Changing a nanobody against a Neisseriales O-methyltransferase

How does a binder grip a surface that is both polar and greasy? This site on an O-methyltransferase from Neisseriales is mostly helical, and it mixes charged and amide side chains with hydrophobic ones. Polar groups need partners to replace the water they lose on burial, while hydrocarbon needs a close fit. Every structure here is a computed model, so read each effect on binding as a prediction.

The target, which may be one domain of the enzyme: MLTRELLARLQSLWQEGYQLDHATTLRHEKRLNITPDTGQLLYQLVRHQRGGDILEIGTSNGYSTLWMALALRDLPGRIVTLDVSPEKQVLAQQNLQAFAVQDRVQLECRDAEASGWPKPRTTART

The starting nanobody: QVQLVESGGGLVQPGRSLRLSCAASGYPVSNFAMAWYRQAPGKQRELVASINNLDVTAYADSVKGRFTISRDNGKNTVYLQMNSLKPEDTAVYYCNVLLSSYWGQGTQVTVSS

Computed backbone of the complex, before any changes:
């Protein structure tokens, strides 16, 4: 399921957040990602419970969302993930697309009135 | 410490093209999501294009199909190719590490007949 290539991509994404979090003191600039070990735990939890619908509070750049969405690829369920920042949602959408799991995730943004950027697509329940 | 320097702006006629460059130092551009913003006089700065560290791109609706963001990791440089320029594209363009306080000083693009 998780190939060496996918794990390297996940590591690259975690490294981006780590580097930025060390370079800034402002919380809104931080990715605040979970650790890779926590990501693996979330993956195994979703696999153990055989999928299911997930609500995530706080999307950031989509790192934790990716771990769970990858676990859902051959299981029933979808993720709804919430953030207040349209720019974080743009980045999260790009990251989900890079892993080809964007159709498992509904990105919800409360302030998605940003200049000319479309809201992430709402997908029907499966 | 990330430093970003934009270049390539200028005065051009409508329908012409420009290529903006953002030279980065301090960190590899390949490690970060990078973005171009623009700010017209009296308006708020707006996100124009972004590229994540896995090369997935995104664009504002107003520039989609006309602008292309790219990067050259060997030169540690991010580009914005701007085709079919319109007067409403007139703005100062800024390079940014997306969701950070790392901004360039900006380069002026003026599209006027």
């Amino acid at each position: 399921m998780l190939t060496r290539e996918l794990l390297a991509r996940l590591q690259s994404l975690w490294q981006e957040g780590y580097q930025l979090d060390h370079a800034t003191t402002l919380r809104h600039e931080k990715r605040l990602n979970i650790t890779p070990d926590t990501g693996q735990l979330l993956y195994q939890l979703v696999r153990h419970q055989r999928g299911g619908d997930i609500l995530e509070i706080g999307t950031s750049n989509g790192y934790s969302t990716l771990w769970m969405a990858l676990a859902l690829r051959d299981l029933p369920g979808r993720i709804v993930t919430l953030d207040v920042s349209p720019e974080k949602q743009v980045l999260a959408q790009q990251n989900l697309q890079a892993f080809a799991v964007q159709d498992r995730v509904q990105l919800e943004c409360r302030d998605a009135e940003a200049s000319g950027w479309p809201k992430p697509r709402t997908t029907a329940r499966t | 410490q990330v430093q970003l320097v934009e270049s390539g702006g200028g005065l051009v006629q409508p329908g012409r093209s420009l290529r903006l460059s953002c030279a980065a130092s301090g960190y590899p551009v390949s490690n970060f999501a990078m973005a171009w913003y623009r700010q017209a006089p009296g308006k708020q700065r707006e996100l124009v294009a972004s590229i994540n560290n896995l090369d997935v791109t995104a664009y504002a609706d107003s520039v989609k199909g006309r602008f292309t963001i790219s990067r050259d990791n060997g030169k540690n440089t991010v580009y914005l190719q701007m085709n079919s320029l319109k007067p409403e594209d007139t703005a100062v363009y800024y390079c940014n590490v997306l969701l950070s306080s790392y901004w360039g000083q900006g380069t002026q693009v003026t599209v006027s007949s």

Residues are numbered sequentially along each chain, rather than by an antibody scheme. Each step changes the binder, starting from the best design so far, called the parent sequence, and is judged against it.

1. F32Y and A58T come together. The binder's F32, in CDR1, lies against target Q19 and L20, and its A58, in CDR2, rests on target Q94. The predicted verdict on binding is that it worsens. The variant has no reliable placement on the target. Both changes add bulk and a hydroxyl at a contact, but their effects cannot be separated, and neither is kept.

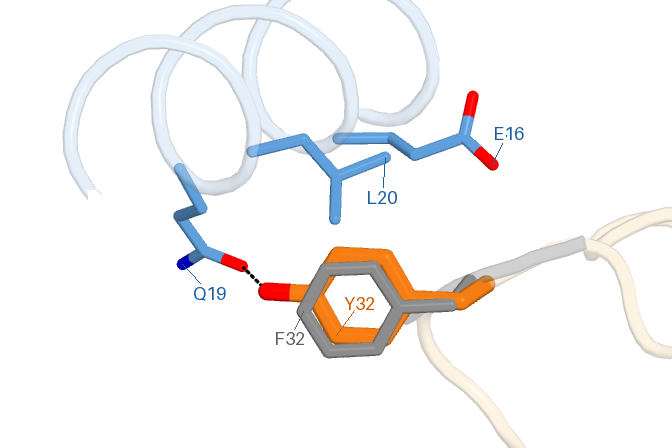
F32Y near target E16, Q19 and L20, with the old side chain in gray, the new one in orange and target residues in blue. These views use one predicted model apiece and draw its polar contacts as dashes; the text goes by what most predictions agree on, which may be fewer bonds.

2. F32R replaces the same ring, which covers target Q19 and L20, with a long cationic side chain. Predicted binding after F32R is greatly reduced, and the change is dropped. No dependable complex emerges. Although target E16 is nearby, a flexible, charged arginine is probably a poor substitute for a flat ring against leucine.

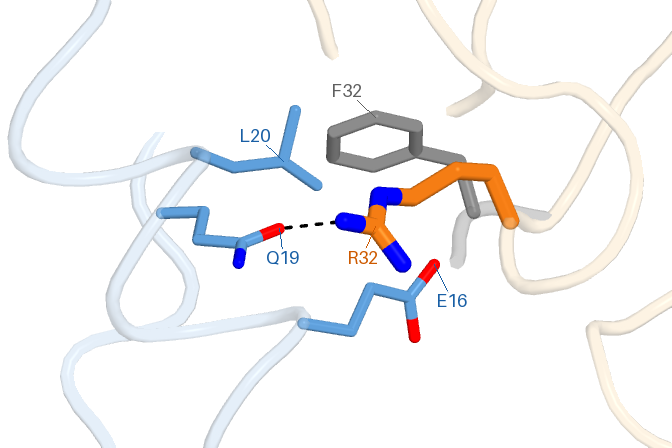
F32R beside target E16, Q19 and L20.

3. N52L is paired with L98K. In CDR2, N52 lies against target Q94 and hydrogen-bonds to its backbone and to target N95. In CDR3, L98 touches target L91 and makes a backbone hydrogen bond to target R31. With both introduced, predicted affinity falls sharply, so both are discarded. The model finds no convincing fit. Removing a bonded amide or putting charge beside a leucine could each be responsible.

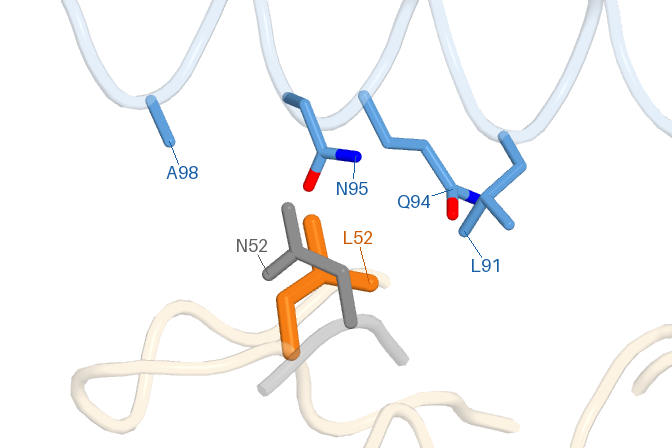
N52L among target L91, Q94, N95 and A98.

4. The binder is changed by L98I alone, swapping the leucine that meets target L91 and R31 for its isomer. What follows for predicted binding is severe impairment, and leucine stays. No trustworthy pose shows why. Isoleucine branches right beside the backbone, which may crowd the main chain where it bonds to the target.

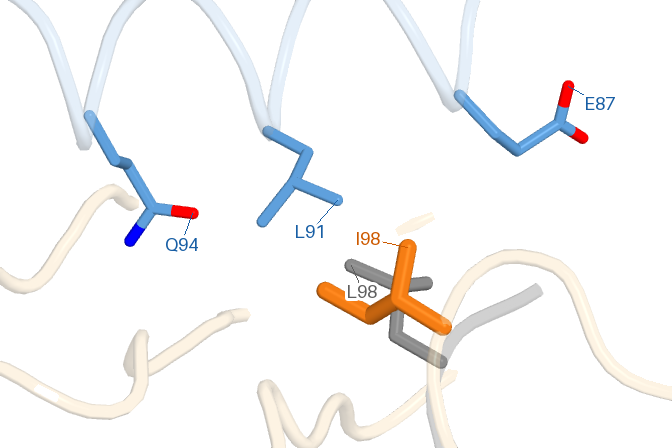
L98I near target E87, L91 and Q94.

5. L98F puts an aromatic ring in place of that leucine, again at target L91 and R31. With it, the predicted verdict for binding is improvement. F98 retains both interactions and also reaches target E87 and V90. Like leucine, phenylalanine branches one carbon farther out than isoleucine, so it probably suits the backbone while covering more of the helix. This becomes the parent sequence.

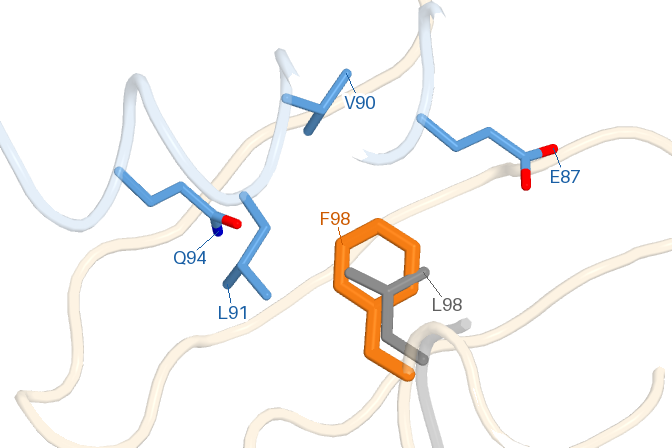
L98F with target E87, V90, L91 and Q94.

6. N53W accompanies Y102S. The binder's N53, in CDR2, hydrogen-bonds to target S12, while Y102, in CDR3, only grazes target A23. The computed verdict is much worse binding, and the pair is dropped. The binder's position becomes uncertain. Tryptophan may be too large for this polar spot, though the loss of the tyrosine could also matter.

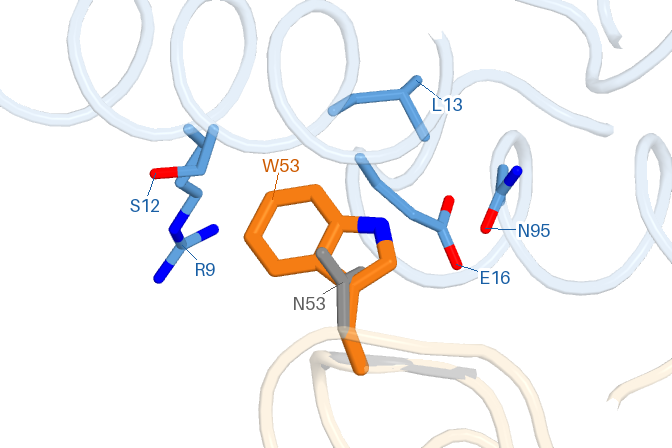
N53W near target R9, S12, L13, E16 and N95.

7. V56Y enlarges a CDR2 residue that sits against target Q94, Q97 and A98 and makes a backbone hydrogen bond to Q94. Modelled binding after V56Y is reduced, so valine remains. Tyrosine keeps the same partners and the same bond, which leaves the loss unexplained by the contacts. Its extra size reaches nothing new.

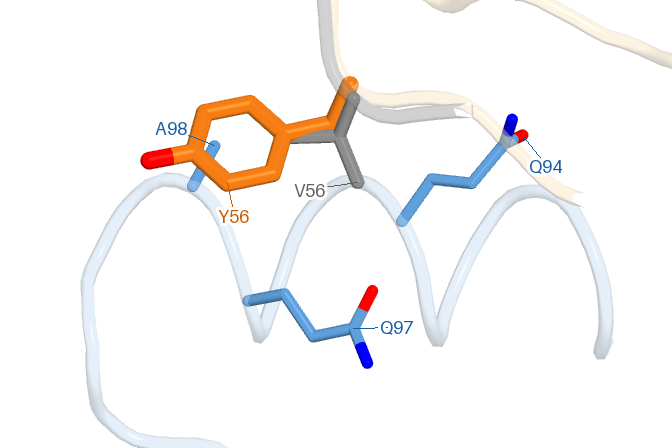
V56Y against target Q94, Q97 and A98.

8. Y59M alters a CDR2 residue that has no lasting contact with the target. With Y59M introduced, predicted affinity holds about steady. Methionine does not engage the target either, which probably explains the indifference. The parent sequence keeps its tyrosine.

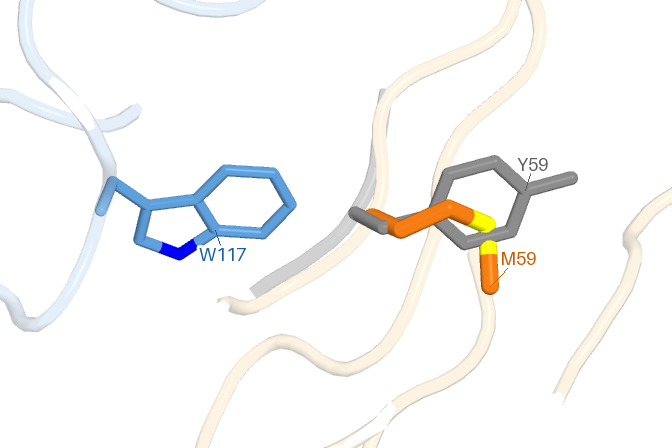
Y59M shown with target W117.

9. The binder is changed by S50Y, in CDR2, where serine hydrogen-bonds to target Q94 through both backbone and side chain. The expected result for binding is heavy impairment, and the change is rejected. No credible pose is found. Tyrosine also carries a hydroxyl, but holds it much farther out, on a ring that probably has no room here.

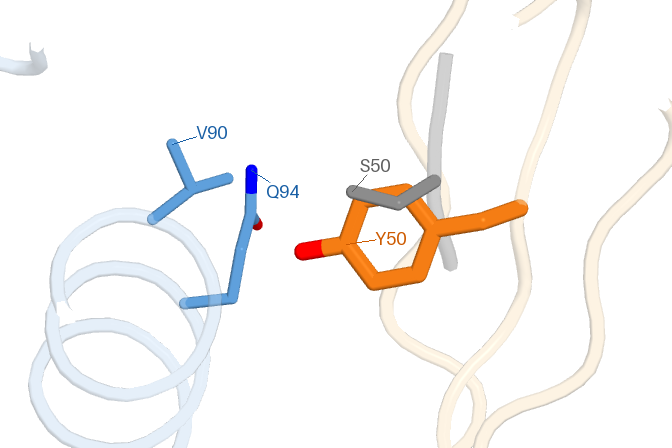
S50Y beside target V90 and Q94.

10. A33L comes with N52G. In CDR1, A33 touches target L91 and makes a backbone hydrogen bond to target E16, while N52 bonds to target Q94 and N95. If both are introduced, the forecast for binding is major impairment, so neither is kept. The binder shifts: L33 meets target L91 and Q94 but loses E16, and G52 hardly reaches Q94. The framework residues Y37 and L47 let go of target E87 and V90. New contacts, from binder Y27, N31 and Y102 to target Q19, S12 and L20 respectively, apparently do not compensate. Either change could drive the shift.

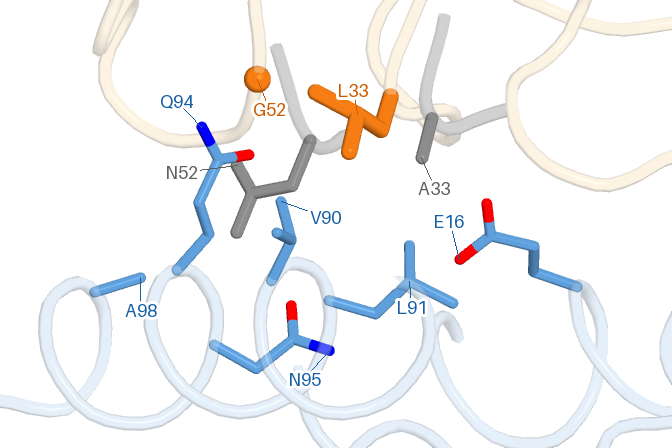
A33L and N52G among target E16, V90, L91, Q94, N95 and A98.

11. N52H, on its own, replaces the amide bonded to target N95 and the backbone of target Q94. The predicted verdict is far worse binding, and N52 is retained. The complex cannot be modelled with confidence. Histidine can donate and accept hydrogen bonds too, but its larger ring probably cannot match asparagine's geometry.

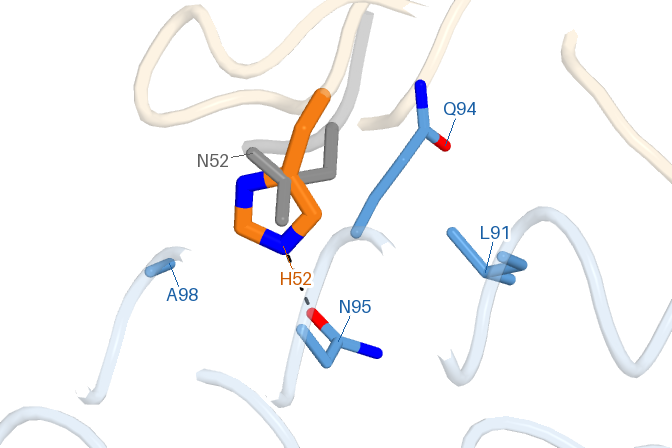
N52H near target L91, Q94, N95 and A98.

12. N52Y offers a longer aromatic side chain in place of the asparagine that links target Q94 and N95. Computed binding after N52Y is drastically reduced, again without a reliable pose, and the change is dropped. Every variant lacking N52, whether its replacement is larger or smaller, has fared badly, suggesting that the exact reach of this amide matters.

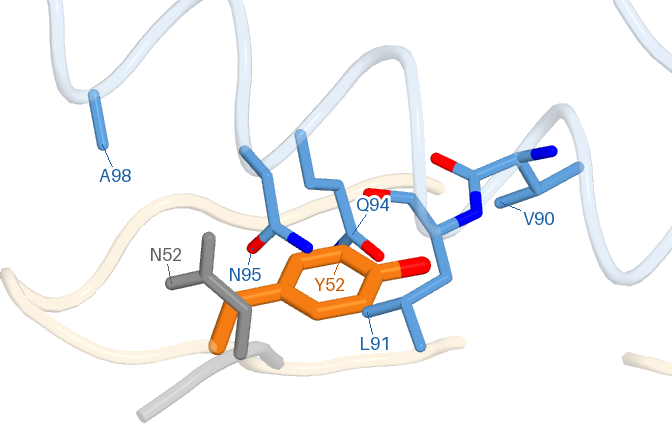
N52Y, with the variant laid onto the parent's pose, near target V90, L91, Q94, N95 and A98.

13. S50N exchanges the serine bonded to target Q94 for a somewhat larger polar residue. With it, predicted affinity falls steeply, so serine stays. N50 still bonds to Q94 through backbone and side chain, but binder L47 and F98 both lose target V90. Together with S50Y, this suggests that extra bulk here keeps neighboring residues from seating. A preserved hydrogen bond can hide a cost next door.

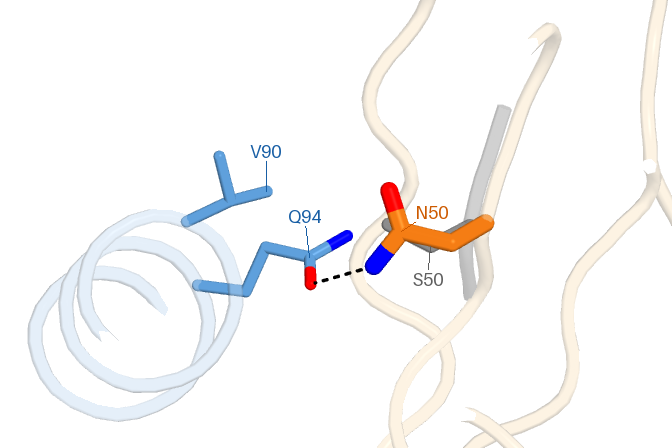
S50N beside target V90 and Q94.

14. The binder is changed by F32Y, F98L and L99A. F32 lies against target Q19 and L20. F98 covers target E87, V90 and L91 and bonds to R31, while L99 touches target R31, E87, K88 and L91. What follows is impaired predicted binding, and all three are dropped. Y32 only brushes E16 and Q19, L98 loses E87, and A99 loses L91, though both CDR3 residues make backbone bonds to R31. Binder A33 also loses target E16 and L91, and Y37 its bond to E87. Smaller CDR3 side chains may loosen the fit, but no change is isolated.

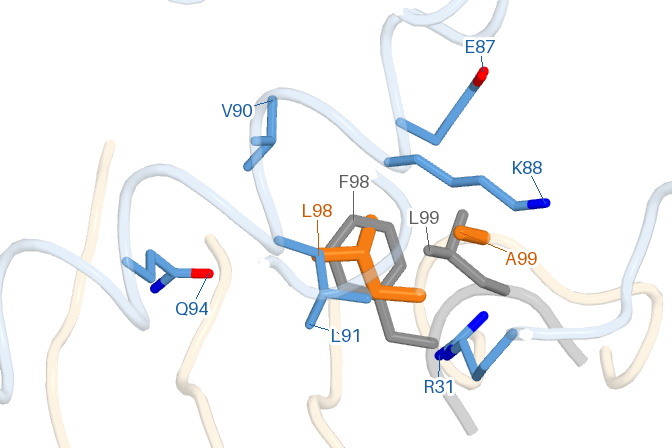
F98L and L99A with target R31, E87, K88, V90, L91 and Q94.

15. N53S is combined with S101G. N53 hydrogen-bonds to target S12, and S101, in CDR3, makes only a glancing contact with target E29 in this parent. If both are introduced, the computed verdict is improved binding. S53 bonds to target E16 instead, G101 stays marginal at E29, and binder L54 loses target R9. A hydroxyl is a good partner for a carboxylate, but glycine's backbone freedom could also contribute. Both enter the parent sequence.

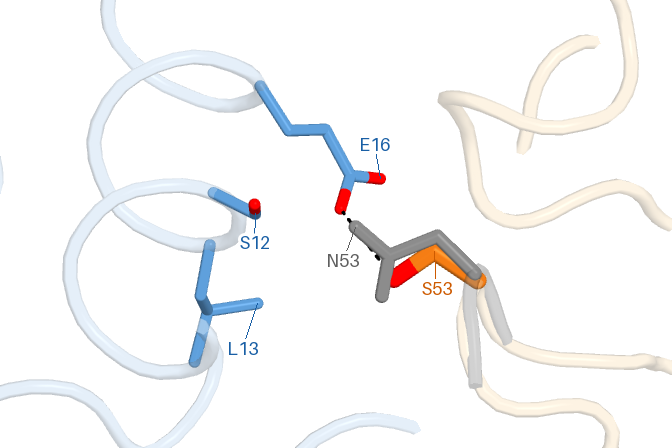
N53S near target S12, L13 and E16.

16. F32Y is now tried alone, on a ring that touches target E16, Q19 and L20. The predicted verdict on binding is roughly steady, and F32 is kept. Y32 holds E16 and L20 but not Q19. The ring seems to matter more than the hydroxyl. This hints that the accompanying changes caused the losses in steps 1 and 14, although those parents differed.

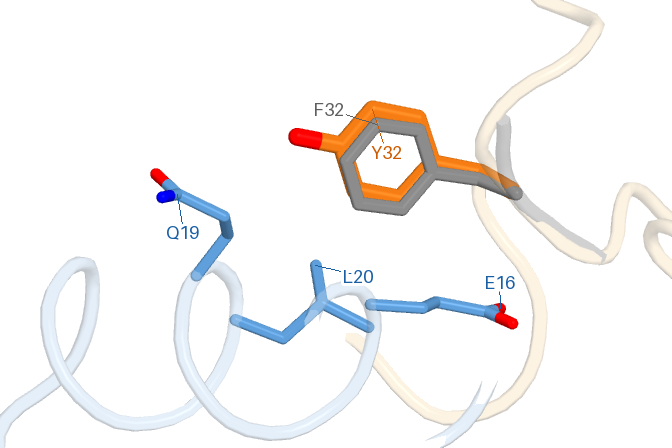
F32Y against target E16, Q19 and L20.

17. L54F changes a CDR2 leucine that rests on target A98 and F99. Predicted binding after L54F is improved. F54 keeps both partners and adds target R9 and L13, bridging two helical stretches. The broader ring probably buries more of this largely hydrophobic patch, including the hydrocarbon part of the arginine. The change is carried forward.

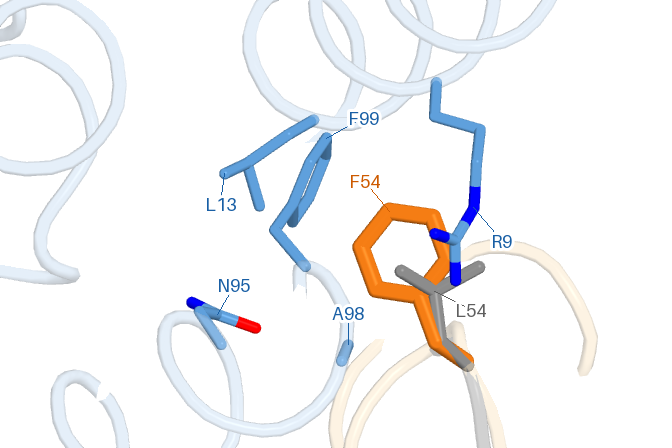
L54F among target R9, L13, N95, A98 and F99.

18. N31S, M34Q and D55G arrive together. The binder's N31, in CDR1, skims target E16, while M34 in CDR1 and D55 in CDR2 have no persistent target contact. With these introduced, predicted affinity rises, and all three join the parent sequence. The new residues engage the target no more than the old, and binder A33 even loses target L91. The contacts do not explain the gain, and no single change can be credited.

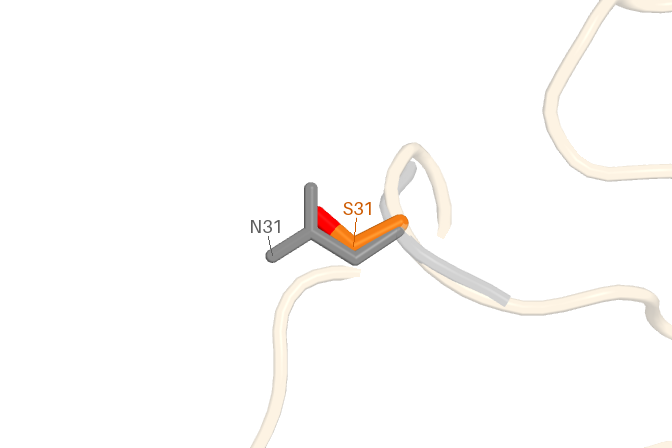
N31S, with no target residue close enough to be drawn.

19. The updated binder is changed by F32Y, where phenylalanine again meets target E16, Q19 and L20. What follows for predicted binding is essentially no net effect. Y32 keeps the same partners, and its hydroxyl appears to add nothing. F32 remains.

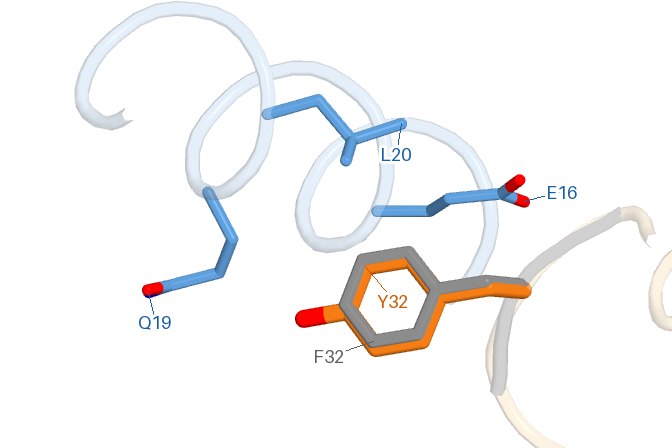
F32Y alongside target E16, Q19 and L20.

The best design is the one from step 18, carrying N31S, M34Q, N53S, L54F, D55G, L98F and S101G. It is predicted to bind far better than the starting nanobody, and its interface is modelled with confidence.

Its sequence: QVQLVESGGGLVQPGRSLRLSCAASGYPVSSFAQAWYRQAPGKQRELVASINSFGVTAYADSVKGRFTISRDNGKNTVYLQMNSLKPEDTAVYYCNVFLSGYWGQGTQVTVSS

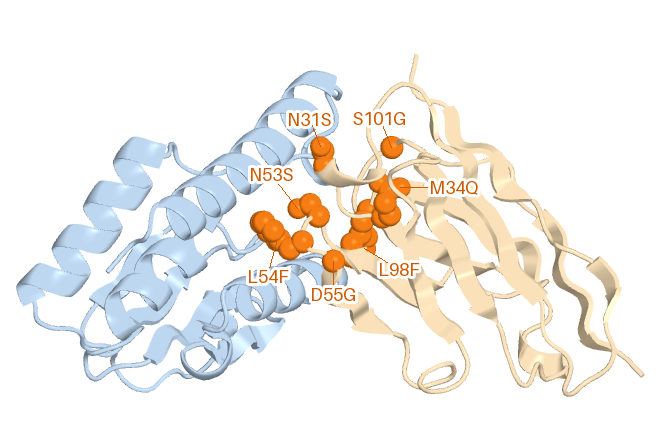
The whole final complex, with the target in pale blue, the binder in pale orange and the side chains that differ from the start as orange spheres.

For this target, the predictions favor compact polar residues flanked by aromatic rings. The center is target Q94, held by binder S50, N52, V56 and A58, with N52 also bonding to target N95. They favor serine at 50, asparagine at 52 and a modest side chain such as valine at 56.

Around that center, they favor phenylalanine at binder position 54, against target R9, L13, A98 and F99, and at 98, against target E87, V90 and L91. Position 32 takes phenylalanine or tyrosine over target E16, Q19 and L20. The best model also pairs target E16 with binder S53 and the A33 backbone, and target R31 and E29 with the CDR3 backbone. Binder L99 covers target E87, K88 and L91, while framework Y37 and L47 hold target E87 and V90.

The predictions argue against enlarging the binder's S50, replacing N52, or placing arginine at 32, tyrosine at 56 or isoleucine at 98. Added bulk is favored where it reaches more hydrophobic surface and leaves the hydrogen bonds around target Q94 undisturbed.